Side-chain recognition between a minibinder and 8-oxo-dGTP diphosphatase

A leucine on one strand of bacterial 8-oxo-dGTP diphosphatase lay at the centre of this site, offering its backbone for pairing and its side chain for packing. The binder was a 92-residue miniprotein. Every structure and binding outcome here was computed, and nothing was measured.

Target sequence: MNEHPEPLECVAALVVKDGTLLAEERKLTKKVMPGAIALPGGHVERGEKAEDAIRRELQEELGIVPIHLEYICTLLHRAQEFRKLHYFAVTRWKGSIGNHEAASLRWLPMTESRRLDLDVDRLAVSEYCRIYRDM

Starting binder: MRRVLVRLDDYENPFYMRFTVDPDDYDDFIYFLGNVAENMILKIRERNDDPNTVYVRIYYDEDVSPEERRRLLERLLSRLRERYGLPFPPAR

Structure prediction before any mutation:
């Protein structure tokens, strides 16, 4: 028996184009953070590696297949739930971005990452900028 | 006598910690650390060439005041010492 609860394992992506990032507005019907402006992503399924999870989520939510997928960071955060979040950057992909799950999608300038509602998403953008520096 | 399973090796500033963690204890360490680090965001970095070394950088939720940041850090270190017997490293 674990003394401490395991985290809910999650993945999210910075989909990057010309100094902007793709943000979604979560549907108002979501249980967690309804209407929030967030990075696309979802849960890691049992037996699934984080990289496989983000590829699956990008296909399901946006209809794209990453050509260039780079690891950014892993964050632990305890808020209402304990989460372990793996962040990836996607700078090239096959397919045309569609909206299959969110209320809306929009491209935000990287300099306006404060418009993302989650502290962890903003930190991931900051880490991307620090690591890759060519925005 | 059980050997030391988790050890705090270095604390160079209030936002960085380096641990030696037996791979068999890694998940328990991560679960403990994340669960006791209320109002913090912990960036975890592992070394592929040294599986026993774990770097942890601490960030805080944006609404946490500087005074509260000190208290949260002190509490985290207290919980780590209580569970693992981790003293602070020597002054630099």
């Amino acid at each position: 028996m674990n003394e401490h609860p395991e985290p809910l394992e999650c993945v999210a992506a910075l989909v990057v184009k010309d100094g902007t990032l793709l943000a979604e507005e979560r549907k108002l019907t979501k249980k967690v953070m309804p209407g929030a402006i967030a990075l696309p992503g979802g849960h890691v399924e049992r037996g699934e590696k984080a990289e496989d999870a983000i590829r699956r989520e990008l296909q399901e939510e946006l209809g794209i297949v990453p050509i260039h997928l780079e690891y950014i960071c892993t964050l632990l955060h305890r808020a209402q739930e304990f989460r372990k979040l793996h962040y990836f950057a996607v700078t090239r992909w096959k397919g045309s971005i569609g909206n299959h799950e969110a209320a809306s999608l929009r491209w935000l300038p990287m300099t306006e990452s404060r418009r993302l509602d989650l502290d962890v998403d903003r930190l991931a953008v900051s880490e991307y900028c620090r690591i890759y520096r060519d925005m | 006598m059980r050997r030391v399973l988790v050890r705090l090796d270095d604390y160079e500033n209030p936002f960085y910690m380096r641990f030696t963690v037996d791979p068999d204890d890694y998940d328990d360490f991560i679960y403990f650390l994340g669960n006791v680090a209320e109002n913090m965001i912990l960036k975890i970095r592992e070394r592929n060439d040294d599986p026993n070394t774990v770097y942890v950088r601490i960030y805080y939720d944006e609404d946490v005041s500087p005074e509260e940041r000190r208290r949260l850090l002190e509490r985290l270190l207290s919980r780590l010492r209580e569970r693992y017997g981790l003293p602070f490293p020597p002054a630099r």

That leucine was the target's Leu76. The binder's second strand ran alongside it, with Leu42 and Ile44 hydrogen-bonded to the target backbone. The binder's first helix faced the target's N-terminal loop, Arg78 and Phe82, while a binder loop carrying Asp61 and Glu62 approached the target's helical Asp119 and Arg122. Each mutant was made from the best design so far and compared with it.

1. Ile41Val, Leu42Ile and Lys43Arg were expected to weaken binding greatly. All lay on the binder's pairing strand. The shorter Val41 no longer reached the target's Asp119, and Arg43 kept the salt bridge to target Glu127 but lost its packing against Cys73. Ile42 preserved the contacts with target Leu76. Looser side-chain packing may have been the cost, and the starting design was retained.

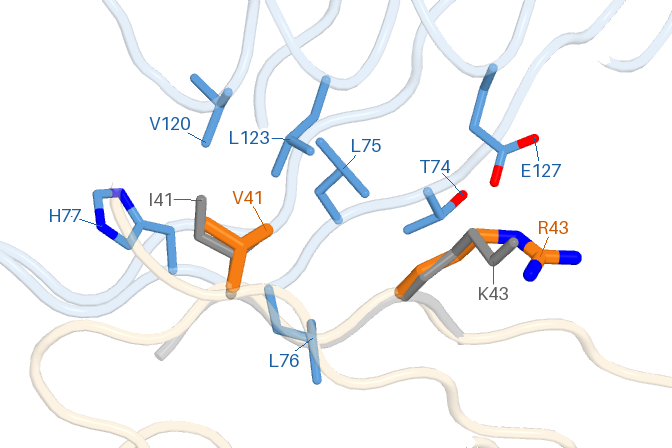
Ile41Val and Lys43Arg near target Leu75, Val120, Leu123 and Glu127, with old side chains in gray, new ones in orange and target residues in blue. Here and below, any dashes link polar atoms that lie close in one sampled model; the discussion ignores those that don't recur across predictions.

2. For Ile30Arg with Glu62Ile, the prediction was much weaker affinity, and the complex could not be modelled reliably. Binder Ile30 had rested against the target's Leu76, and Glu62 had formed a salt bridge with target Arg122. Putting charge at a hydrophobic contact and removing it from a polar one could both have mattered. The pair was discarded.

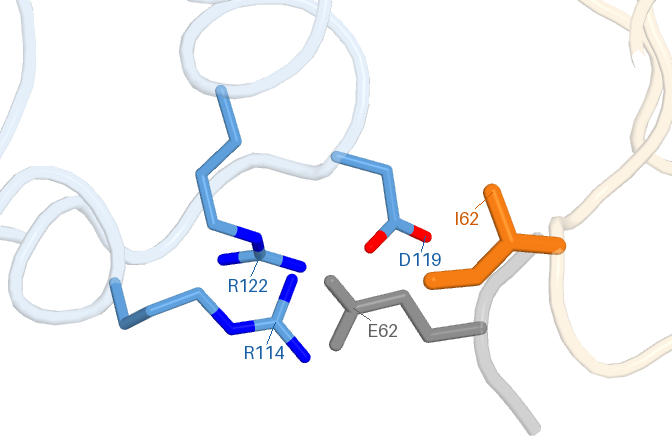
Glu62Ile, overlaid on the earlier design's pose, beside target Arg114, Asp119 and Arg122.

3. After Asp28Asn, Tyr59Ala and Glu62Arg, the binder was predicted to hold the target about as tightly as the best design so far. Asn28, in the first helix, gained hydrogen bonds to the target backbone at Met1 and Glu3, and Ala59 still touched target Leu123. Arg62 gave up the salt bridge and brought like charge near target Arg122, but packed against it and Asp119. Gains and losses may have cancelled, and nothing was carried forward.

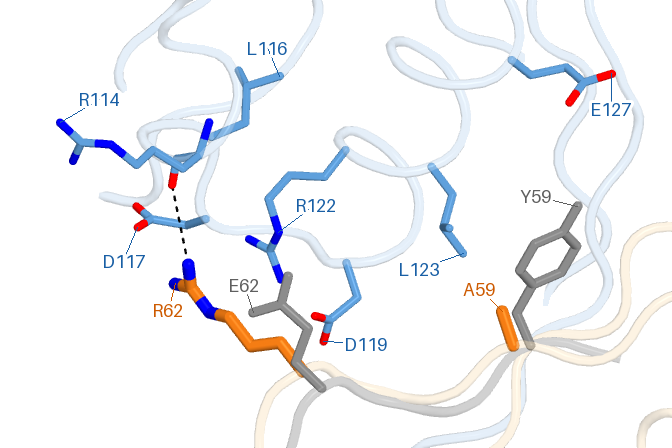
Glu62Arg and Tyr59Ala beside target Asp119, Arg122 and Leu123.

4. Predicted affinity after Tyr31Phe, Met40Ile and Asp61Asn was sharply reduced. Without the hydroxyl, the binder's ring at 31 moved from target Glu6 and Pro7 to His4 and Pro5, and its helix neighbours Phe32 and Asn35 lost contacts. Asn61 no longer hydrogen-bonded to target His77, while strand position 40 remained peripheral. A less well seated helix was a plausible cause, and the mutant was dropped.

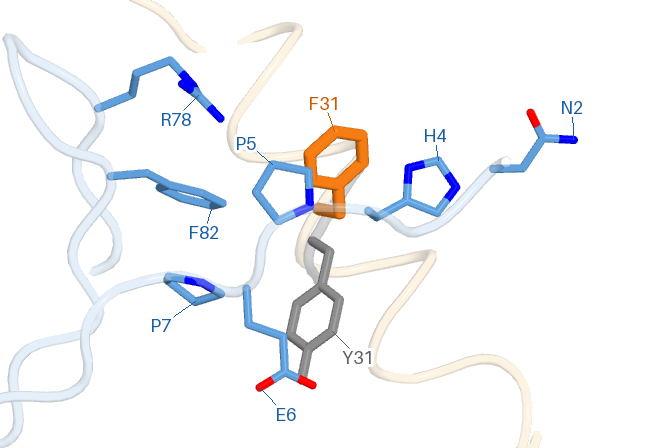
Tyr31Phe among target His4, Pro5, Glu6 and Pro7.

5. In the computational screen, Tyr31Phe, Leu42Thr and Glu62Lys were predicted to weaken binding severely. No dependable bound arrangement emerged, so new contacts could not be read. The changes removed the binder's tyrosine hydroxyl, put a small polar residue against target Leu76 and reversed the charge facing target Arg122. That reversal was not clearly to blame, since arginine at 62 had been accommodated. None was kept.

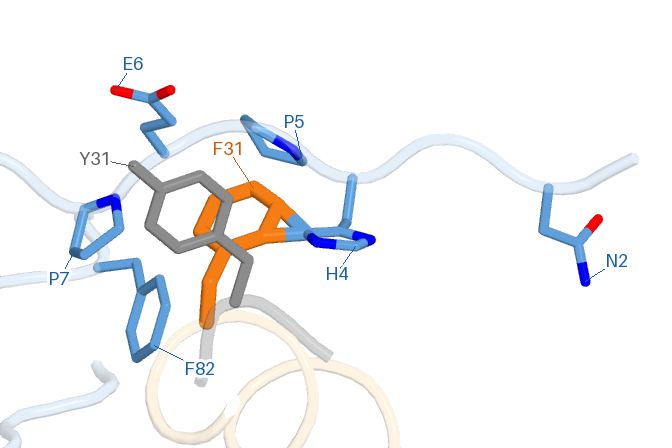
Tyr31Phe with target His4, Pro5, Glu6, Pro7 and Phe82.

6. Swapping in Tyr31Met, Gly34Ala and Leu42Met left a far weaker predicted binder. Ala34 added packing from the helix onto target Leu76 and Phe82, but Met31 only grazed the target's N-terminal loop, and Met42 kept the backbone pairing without packing on Leu76. Binder Phe32 and Asn35 again lost contacts. The flexible methionines seemed poor substitutes for a ring and a branched chain, and the starting design stood.

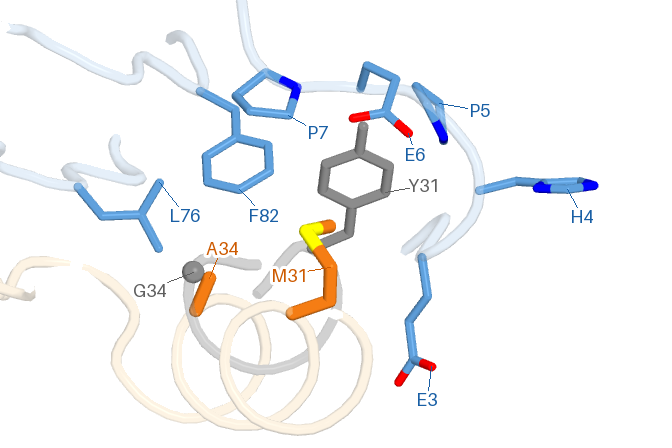
Tyr31Met and Gly34Ala near target Pro5, Pro7, Leu76 and Phe82.

7. Asn35Trp and Asp61Leu were expected to improve binding. Binder Asn35 had hydrogen-bonded to target Pro5 and Arg78 and touched Phe82, whereas the broad indole packed against all of these and His4. Leu61 gave up a hydrogen bond to target His77 but replaced a like-charge encounter with Asp119 by packing. Binder Tyr31 also gained a hydrogen bond to target Lys84. Greater burial and less repulsion probably helped, though their shares were unknown. This became the best design so far.

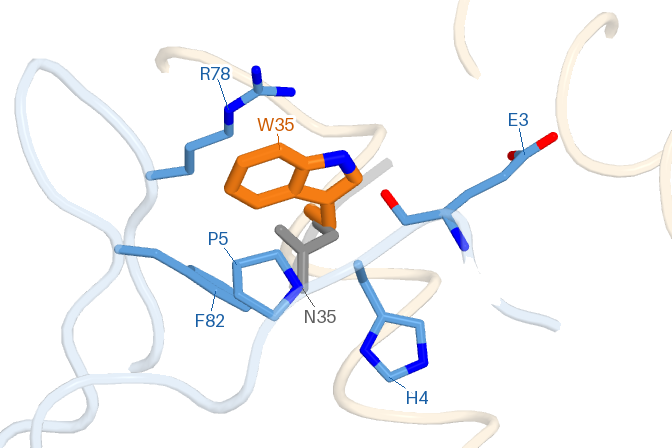
Asn35Trp among target His4, Pro5, Arg78 and Phe82.

8. For Arg2Leu, Asp28Glu and Glu62Ser, the prediction was essentially unchanged affinity, although the binder shifted on the target. Binder position 2 stayed out of the interface, and Glu28 lost the hydrogen bond to target His4. Ser62 traded salt bridges with target Arg114 and Arg122 for hydrogen bonds to Asp119 and Arg122. Relief of repulsion near Asp119 may have offset the losses. The changes were not adopted.

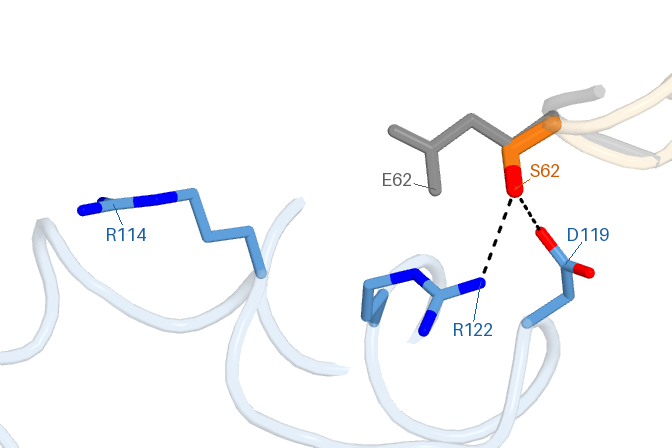
Glu62Ser beside target Arg114, Asp119 and Arg122.

9. After Trp35Phe, Asn48Pro and Glu62Ser, the binder was predicted to hold the target more loosely than the best design so far. Phe35 reached the same target residues as tryptophan, and loop position 48 made no lasting contact. Ser62 bonded to target Asp119 but not Arg122, and binder Leu42 lost its packing on target Leu76. The smaller ring may have buried less surface, but its effect was not isolated. The mutant was set aside.

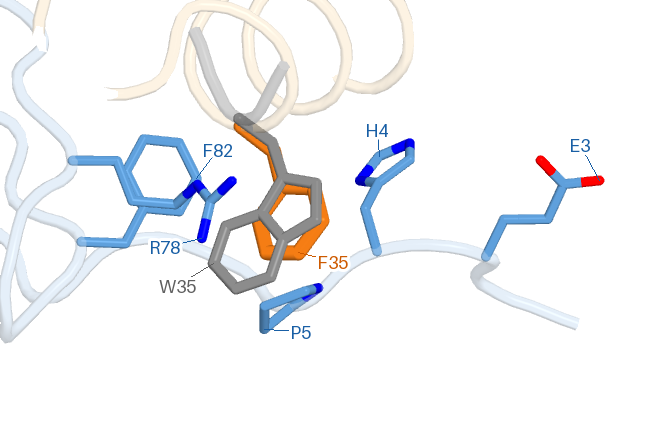
Trp35Phe among target His4, Pro5, Arg78 and Phe82.

10. Predicted affinity after Met40Arg, Leu42Met and Leu61Ala was greatly reduced. Arg40 lost the binder's backbone hydrogen bond to target His77, Met42 once more failed to pack on target Leu76, and Ala61 no longer reached target Asp119. Binder Trp35 also parted from target Phe82. The interface appeared to have loosened in several places together, and these changes were dropped.

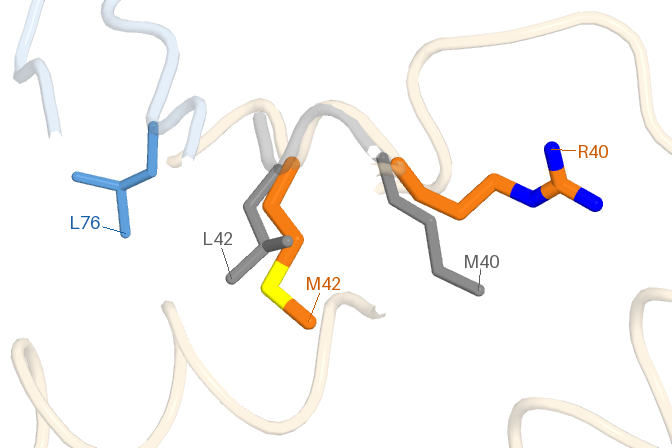
Leu42Met and Met40Arg near target Leu76.

11. In the screen, Ile30Leu, Glu38Asp and Glu46Ala were predicted to leave binding about the same. Leu30, like isoleucine, only brushed the target's Leu76. Asp38, in a binder loop, kept the salt bridge to target Arg78 without the packing of the longer glutamate, and Ala46 gave up a marginal contact with target Tyr71. These looked like small adjustments at the rim, and none was carried forward.

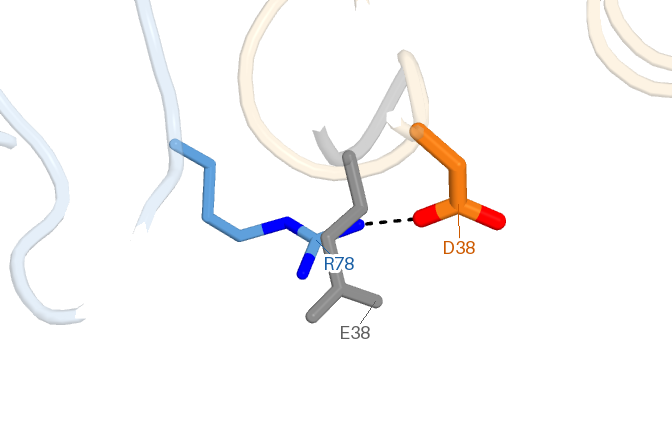
Glu38Asp beside target Arg78.

12. Swapping in Trp35Val, Lys43Arg and Glu62Asp gave a much weaker predicted binder. Val35 scarcely reached target Arg78 and left His4, Pro5 and Phe82 without the ring's cover. Arg43 kept the salt bridge to target Glu127 but no longer packed against it. The shorter Asp62 lost its salt bridges while remaining near the like charge of target Asp119. Lost aromatic packing probably contributed, and the mutant was rejected.

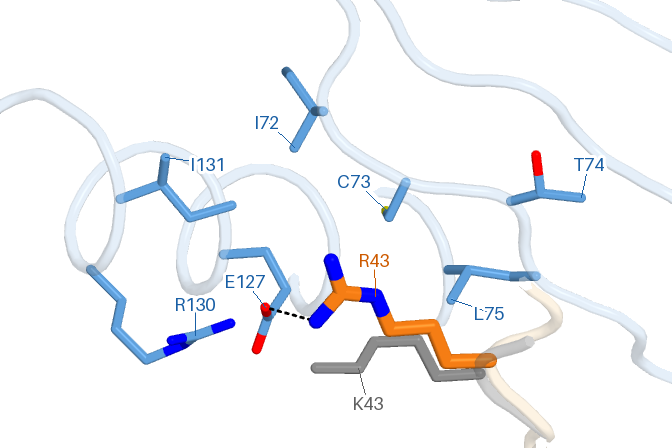
Lys43Arg near target Cys73, Leu75, Glu127 and Arg130.

13. Phe32Leu, Trp35His and Arg83Ile were expected to weaken binding substantially. His35 still packed on target Arg78 and Phe82 but no longer on His4 or Pro5. Leu32 also lost target His4, and Ile83, in the binder's second helix, lost target Met1. The smaller side chains seemed to release the target's N-terminal loop, and they were not kept.

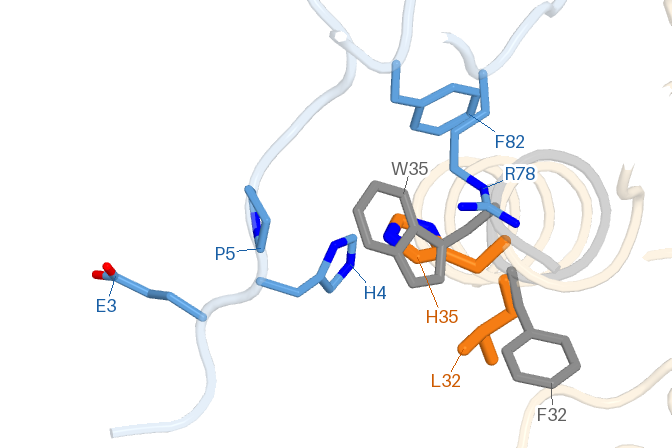
Trp35His and Phe32Leu near target His4, Pro5, Arg78 and Phe82.

14. For Ile41Met, Leu42Tyr and Glu62Asp, the prediction was far weaker affinity. Met41 lost contact with target Leu75, while Tyr42 still met Leu76 and Asp62 still paired with Arg122. On either side, binder Met40 and Ile44 lost their backbone hydrogen bonds to target His77 and Thr74. The new side chains may have disturbed the strand pairing, and the mutant was discarded.

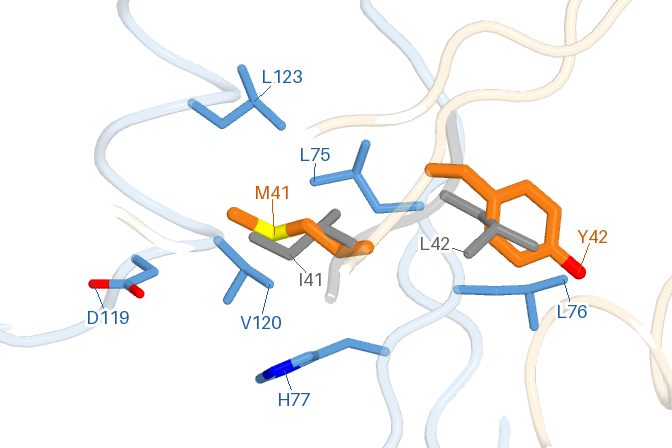
Ile41Met and Leu42Tyr against target Leu75, Leu76, His77, Val120 and Leu123.

15. After Asp28Asn, Ile30Leu and Pro87Glu, the binder was predicted to hold the target more tightly than the best design so far. Leu30 now packed properly on target Leu76, and Asn28 engaged target His4 through a backbone hydrogen bond, though binder Tyr31 lost its bond to target Lys84. Loop position 87 made no lasting contact with either side chain. Both helix changes had appeared in mutants with no predicted gain, so neither could claim the credit alone. All three changes were carried forward.

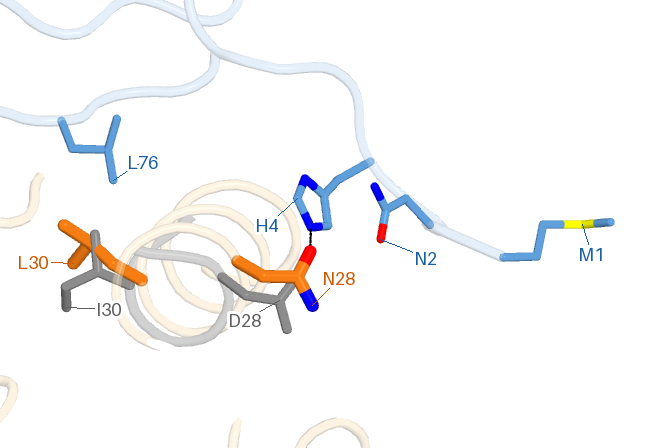
Asp28Asn and Ile30Leu near target Met1, Asn2, His4 and Leu76.

16. Predicted affinity after Phe19Val and Phe88Ile was reduced. Neither binder position, on the first strand and in a loop respectively, touched the target steadily before or after, so direct contacts did not explain the result. Binder Leu30 lost target Leu76 and binder Arg79 lost its salt bridge to target Glu3, while other polar contacts formed. The phenylalanines may have supported the binder's fold, and both were retained.

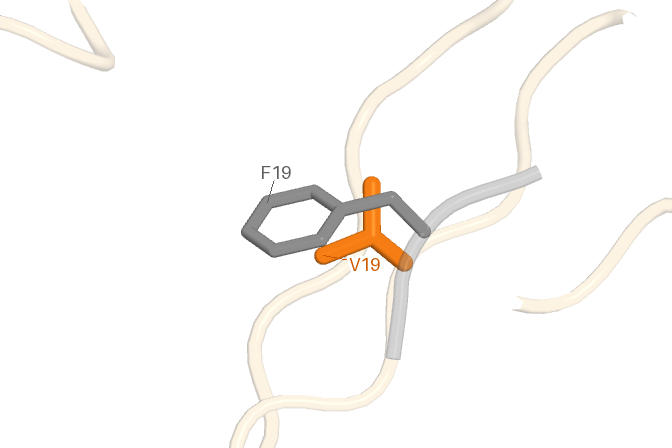
Phe19Val, with no target residue close enough to be drawn.

17. In the screen, Tyr31Gln, Phe32Ile and Glu62Ser were predicted to weaken binding. Gln31 kept target Pro7 but lost His4 and Phe82, Ile32 kept target His4 but lost Glu3, and Ser62 replaced the salt bridge to target Arg122 with a hydrogen bond. New contacts from binder Glu38 and Asn39 to target Arg78 apparently did not make up for the missing rings. The changes were not adopted.

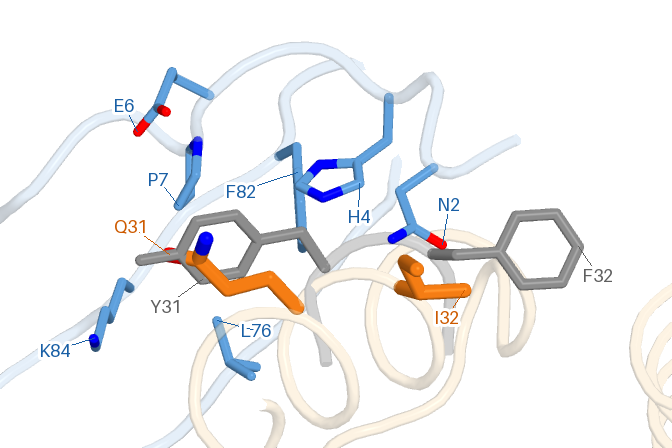
Tyr31Gln and Phe32Ile near target His4, Pro7 and Phe82.

The best design overall was mutant 15, carrying Asp28Asn, Ile30Leu, Asn35Trp, Asp61Leu and Pro87Glu. It was predicted to bind better than the starting design, with a confidently modelled interface.

Final binder: MRRVLVRLDDYENPFYMRFTVDPDDYDNFLYFLGWVAENMILKIRERNDDPNTVYVRIYYLEDVSPEERRRLLERLLSRLRERYGLEFPPAR

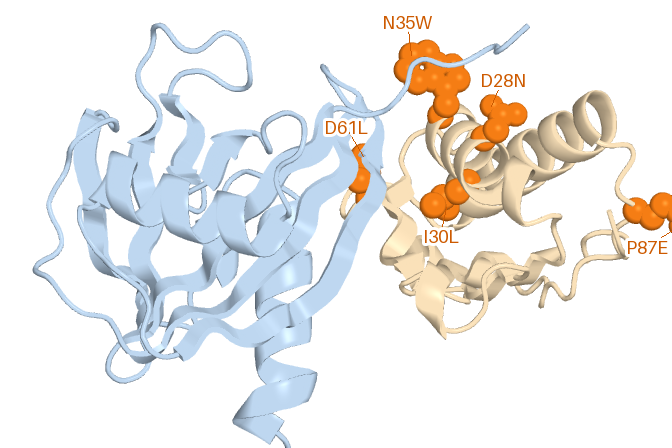
The final complex, with the target in pale blue, the binder in pale orange and side chains that differ from the start as orange spheres.

The predictions favored a binder strand paired with target Thr74 to His77, with Ile41 against the target's Leu75, Val120 and Leu123, Leu42 on Leu76, and Lys43 bridging to Glu127. They also favored aromatic side chains on the binder's first helix: Tyr31 and Phe32 against the target's N-terminal loop, and the large Trp35 spanning target His4, Pro5, Arg78 and Phe82. Leucine suited binder position 30 beside target Leu76 and position 61 beside target Asp119, and the neutral Asn28 fitted near target His4. Binder position 62 was more permissive, although glutamate paired with target Arg122 was never bettered.

The predictions argued against even conservative replacements at binder positions 41 to 43, smaller residues at 32 and 35, loss of Tyr31, charge at 30, and trimming both of the binder's non-contacting phenylalanines at 19 and 88. Because changes always came in groups, these preferences remained inferences from combinations.